User: How does this 93-residue minibinder sit on its target, the bacterial propanediol utilization protein PduA?

Starting design: DAMRAAIFRRYASDFKQTLRRGKFDEDLVDDEFGEKIFEWKDETKNLVETGDLLIDFLKSKNKGEPVVDPRFRRNFLVVLSAVLGEYKEALAR

Target: MAKPATSPKRPMALGMVETKGLVGAIEAADAMVKAAMVELSGHERVTAGLVTFFVQGEVGAVKAATDAGAAAARRVGELVSVHVIPRPHEQLYKILPPMTPISK

Co-folded model of the target and the binder:
Amino acid sequence: MAKPATSPKRPMALGMVETKGLVGAIEAADAMVKAAMVELSGHERVTAGLVTFFVQGEVGAVKAATDAGAAAARRVGELVSVHVIPRPHEQLYKILPPMTPISK
Amino acid sequence: DAMRAAIFRRYASDFKQTLRRGKFDEDLVDDEFGEKIFEWKDETKNLVETGDLLIDFLKSKNKGEPVVDPRFRRNFLVVLSAVLGEYKEALAR
Repeated sequence: MAKPATSPKRPMALGMVETKGLVGAIEAADAMVKAAMVELSGHERVTAGLVTFFVQGEVGAVKAATDAGAAAARRVGELVSVHVIPRPHEQLYKILPPMTPISK
Repeated sequence: DAMRAAIFRRYASDFKQTLRRGKFDEDLVDDEFGEKIFEWKDETKNLVETGDLLIDFLKSKNKGEPVVDPRFRRNFLVVLSAVLGEYKEALAR
């Protein structure tokens, strides 16, 4: 008896934390990887000192990581935005930078 | 259809955040843009091609002036993937 697709086979949620200023971004990234089992992806520096860090992992881990990252960003610098994407389209992960596994 | 429109509208604010902030007409992320997302994904079957078509579409609507900063292209594609991923999940139900 085949199991229905009630358990997704690709539990890769994506988290995004955008900060104003690199110091806040570094603190947010550090907090994110320490708070949960997530892989830290690359970052985008944009005009006006905006920096976005990406994390990937299980939905619950991504939520925990982005919550921790946002708290760190608010404490040290300026938090601009937070996004959690529970189920991004599968083709996205093929274009993201290679992930560095988060060691235990 | 109504499902596609609802999913797009859930992420419209996120799309606007990935564009040039304060440098675009808010009307660029409208229902027509939302329809093109699904139309071009159906045609190309490729997230990146769809995203680049949408970027060119926005530029055309903005009188040829770029709307998506190249350094924000990944953020734009991430939001696009959220719309398409959520739609794919909805169809699986």

Reply: Mostly through helix 4. Binder Leu77, Val78 and Ala82 rest on target Ile95, Met16 and Ile85 respectively, while binder Arg74, Lys88 and Glu89 form salt bridges with target Glu44, Glu90 and Arg87. Helices 1 and 3 add hydrogen bonds to target His83 and Gln91. All structures and binding changes here are computed predictions, not laboratory measurements.

User: Would Arg71Val+Ala82Met disrupt binding?

Reply: Yes, predicted binding weakens. In helix 4, Arg71 lies against target Val46 and Ala82 against target Ile85, but the variant has no reliable placement. Methionine may crowd the interface, though either substitution could be responsible.

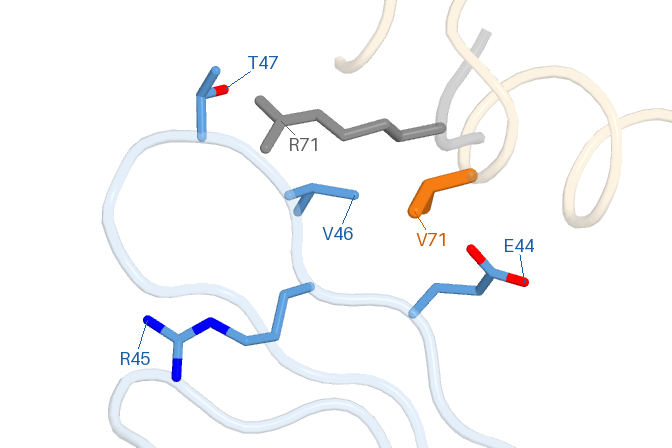
Arg71Val overlaid on the earlier pose near target Val46, with the old side chain gray, the new orange and target residues blue. Each close-up shows one of several predicted models, with close polar atoms joined by dashes; only those that persist from model to model count as bonds in the text.

User: Would you keep Asn75Val or drop it?

Reply: Drop it; predicted binding suffers. Asn75 in helix 4 grazes target Met16, Glu44, Thr52 and Phe54. With valine the docking becomes uncertain, perhaps because this partly polar patch suits an amide better.

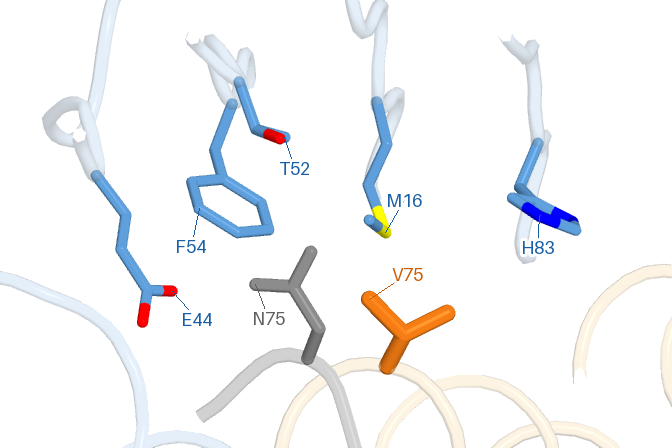
Asn75Val beside target Met16, Glu44, Thr52 and Phe54.

User: Is Arg71Ser+Ala92Ser likely to be harmful?

Reply: No, it is predicted to help, and becomes the current lead. Both sit in helix 4. Ser71 keeps arginine's contact with target Val46, while binder position 92 has no steady contact before or after. Binder Gln17 also gains packing against target His83. A smaller residue at 71 may let the binder settle differently, but neither substitution is tested alone.

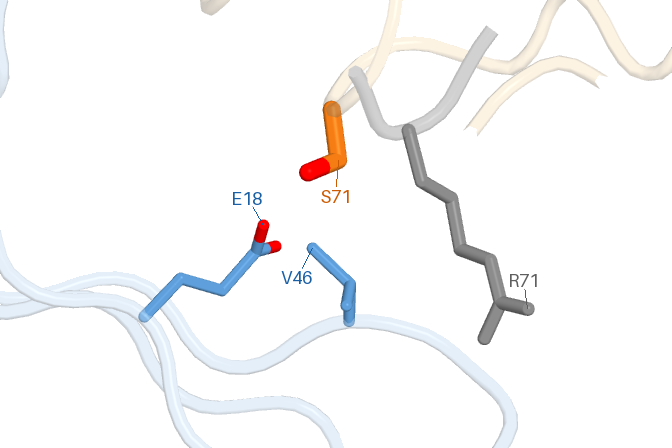
Arg71Ser near target Glu18 and Val46, with the old binder overlaid on the new pose.

User: Predict the effect of Leu47Gly+Val48Leu on complex formation.

Reply: It is predicted to be strongly disfavoured. In helix 3, Leu47 nestles against target Gln91 and Leu92, its backbone hydrogen-bonding to the former, and Val48 brushes target Ile95. The variant finds no dependable fit. Glycine removes a nonpolar side chain and may loosen the helix, though the larger Leu48 could also contribute.

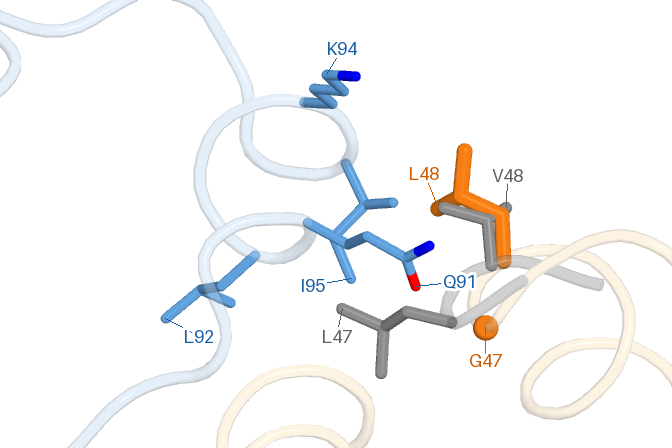
Leu47Gly+Val48Leu beside target Gln91, Leu92 and Ile95.

User: Would Gly85His disrupt binding?

Reply: Yes, severely, in the prediction. Gly85 in helix 4 skims the target loop from Arg87 to His89. With histidine no clear pose emerges, suggesting there is no room for a ring.

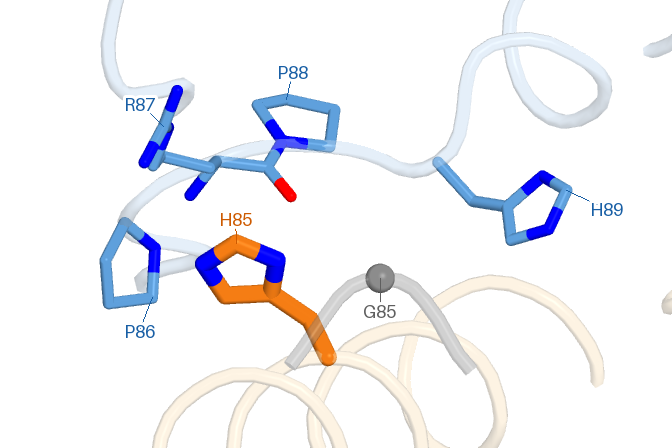
Gly85His by target Arg87, Pro88 and His89.

User: Keep or drop Asn75Leu?

Reply: Drop it; expected binding falls sharply. In the current lead, Asn75 hydrogen-bonds to target Glu18. Leucine cannot, and the binder's placement becomes unreliable. Together with valine, this suggests the position needs polarity.

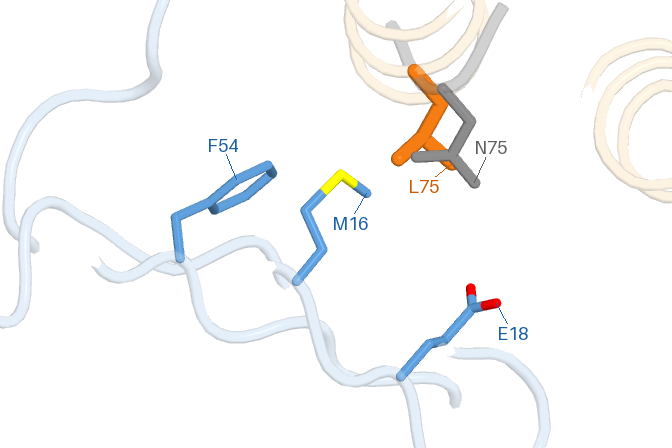
Asn75Leu near target Met16, Glu18 and Phe54.

User: Is Asn46Gly likely to hurt?

Reply: No, it is predicted to be neutral, so the current lead stays. Either residue in this binder loop only brushes target Gln91, so the amide probably adds little. Elsewhere, binder Arg21 gains contact with target Val80, while binder Val78 loses target Leu92.

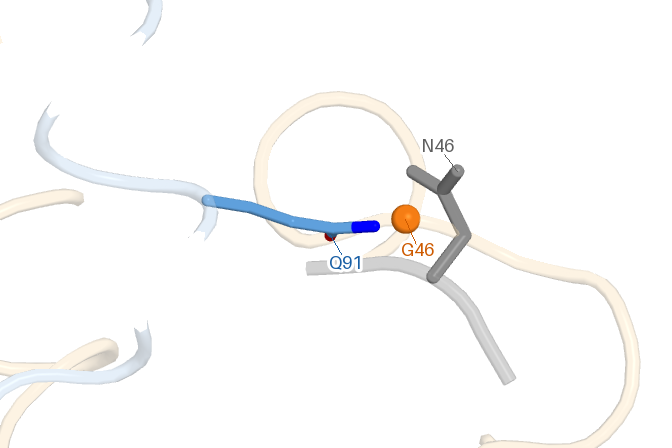
Asn46Gly beside target Gln91.

User: What does Gly85Gln do to complex formation?

Reply: Formation is predicted to be heavily disfavoured. Glycine's light touch on the target loop gives way to an uncertain arrangement. Flexible glutamine fares like histidine, which points to bulk as the problem.

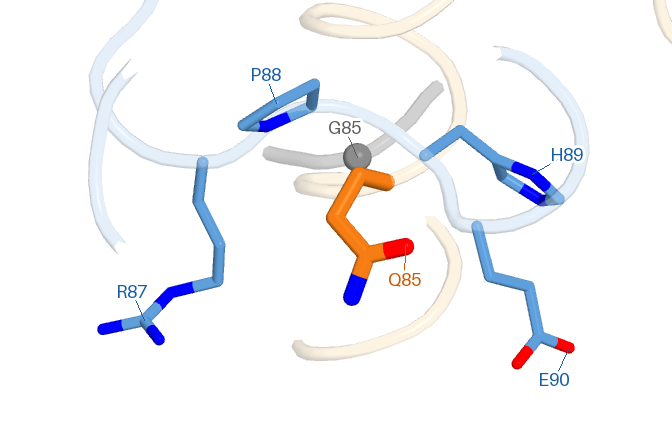
Gly85Gln by target Arg87 through Glu90.

User: Would Asp14Gln+Ala82Val disrupt binding?

Reply: Yes, modelled binding is much poorer. Asp14 in helix 1 packs against and hydrogen-bonds to target His83, and Ala82 meets target Ile85. The variant docks unconvincingly. Losing the carboxylate, adding a branched side chain, or both could explain it.

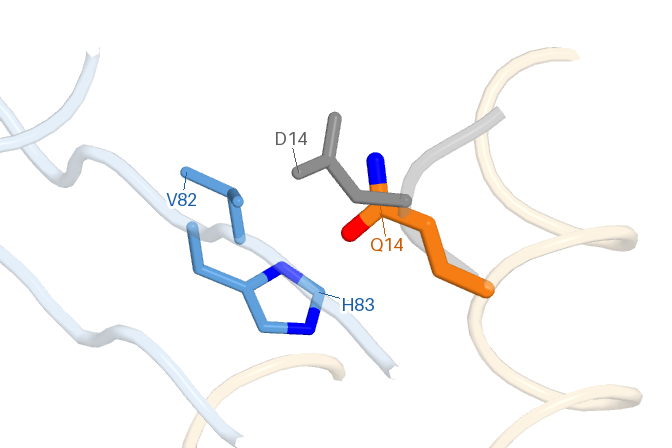
Asp14Gln near target Val82 and His83.

User: Would you keep Gln17Met?

Reply: Either way; predicted binding hardly shifts, and it is not carried forward. Gln17 in helix 1 touches target Ser81 and His83 and hydrogen-bonds to the backbone of target Val82. Methionine retains only the Ser81 contact, so the others appear dispensable.

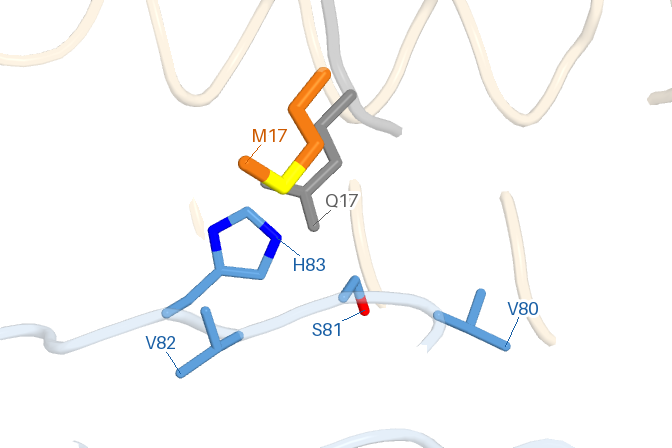
Gln17Met alongside target Ser81, Val82 and His83.

User: Is Leu77Thr likely to be harmful?

Reply: No, the prediction is neutral, leaving the current lead unchanged. Both residues reach target Ile95 from helix 4, so a smaller, more polar side chain seems sufficient here.

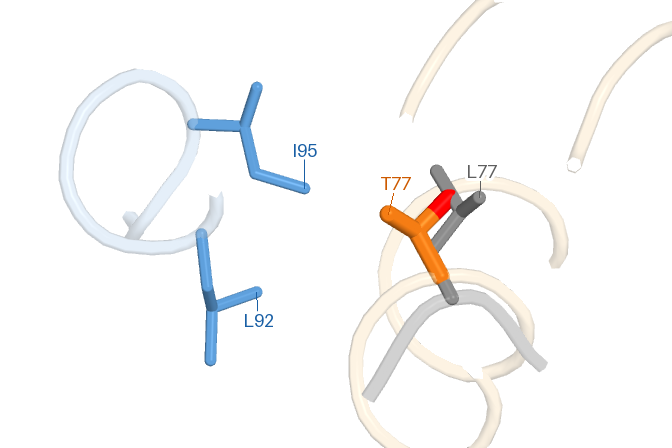
Leu77Thr near target Leu92 and Ile95.

User: Predict how Ala82Ile affects complex formation.

Reply: It is expected to be far less favourable. Alanine fits against target Ile85, whereas isoleucine leaves the binder without a settled position. This single substitution suggests a tight space, consistent with the paired variants carrying methionine or valine here.

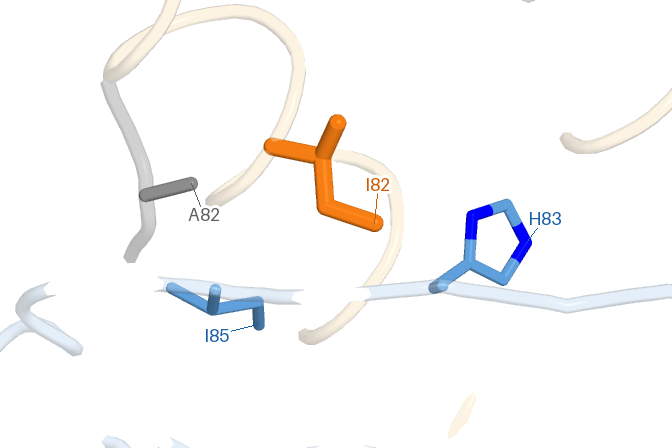
Ala82Ile beside target His83 and Ile85.

User: Would Lys45Ile disrupt binding?

Reply: Yes, a large loss is predicted. Lys45, in a binder loop, only grazes target Gln91, yet the isoleucine variant cannot be placed reliably. That faint contact does not explain the result.

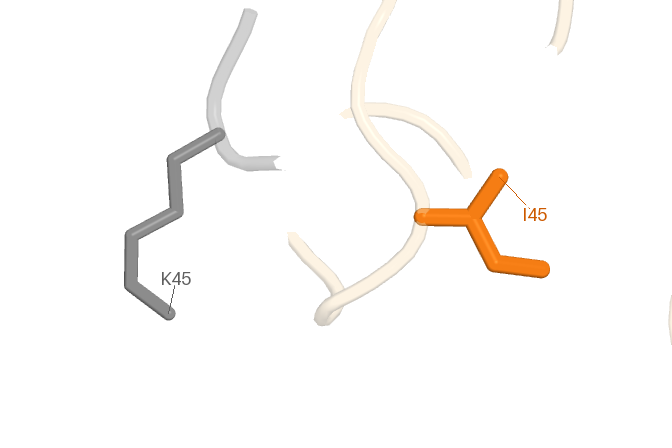
Lys45Ile overlaid on the earlier pose, with no target residue close enough to draw.

User: Keep or drop Lys41Phe?

Reply: Keep it; predicted binding improves, making this the current lead. Lys41 in helix 2 has no steady target partner, but phenylalanine lies against target His89. Its aromatic ring plausibly extends the packing that binder Ser81 and Leu84 provide around that histidine. Binder Lys45 also gains a backbone hydrogen bond to target Gln91.

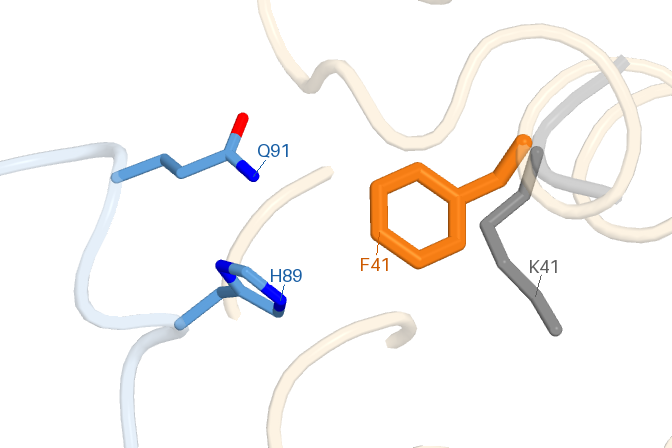
Lys41Phe near target His89 and Gln91.

User: Is Glu86Asp likely to harm binding?

Reply: No, a large gain is predicted, and it becomes the current lead. Either acid in helix 4 makes only glancing contact with target Arg87. Elsewhere, binder Pro70 picks up target Val46 and Leu50, while binder Gln17, Ser71 and Val79 lose packing against target Ser81, Val46 and His83 respectively. The shorter side chain may allow better seating, but its own contacts don't explain the gain.

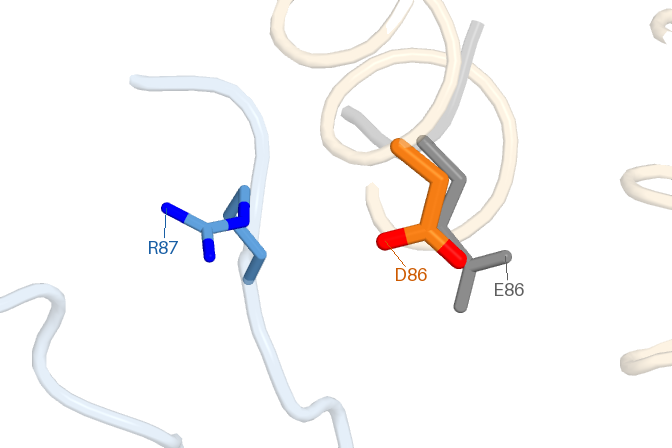
Glu86Asp beside target Arg87.

User: What is the outcome of Pro70Tyr for complex formation?

Reply: It is predicted to be essentially unaffected, so proline stays. From a binder loop, Pro70 contacts target Val46 and Leu50. Tyrosine keeps Val46 and trades Leu50 for packing and a hydrogen bond with target Glu44, apparently an even exchange.

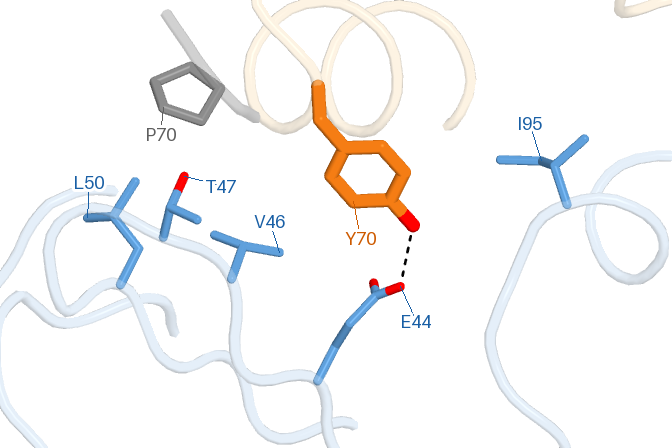
Pro70Tyr near target Glu44, Val46 and Leu50.

User: Which design ranks best overall?

Reply: The one carrying Lys41Phe+Arg71Ser+Glu86Asp+Ala92Ser. It has a confidently modelled interface and far better predicted binding than the start.

Final design: DAMRAAIFRRYASDFKQTLRRGKFDEDLVDDEFGEKIFEWFDETKNLVETGDLLIDFLKSKNKGEPVVDPSFRRNFLVVLSAVLGDYKEALSR

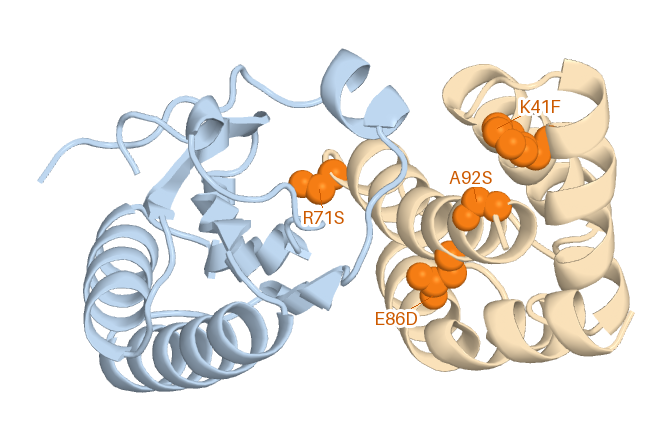
The whole final complex, target pale blue and binder pale orange, with side chains that differ from the start as orange spheres.

User: What does this target want from a binder?

Reply: The predictions favour a helix with a nonpolar centre and polar flanks. Binder Val78 covers target Met16, Ile85 and Leu92, with binder Leu47 also against Leu92. On one flank, binder Arg74 forms salt bridges with target Glu18 and Glu44, and binder Arg21, Ser71 and Asn75 also engage that Glu18. On the other, binder Ser81, Leu84 and an aromatic residue at 41 surround target His89, while binder Lys88 pairs with target Glu90. From helix 1, Asp14 holds target His83.

On the binder, the predictions favour glycine at 85, alanine at 82 and aspartate over glutamate at 86, with some latitude at 17, 46, 70 and 77. They argue against bulk at 82 or 85, nonpolar replacements at 75 and isoleucine at 45. Keeping Asp14 and Leu47 also looks prudent, though that evidence comes only from paired substitutions.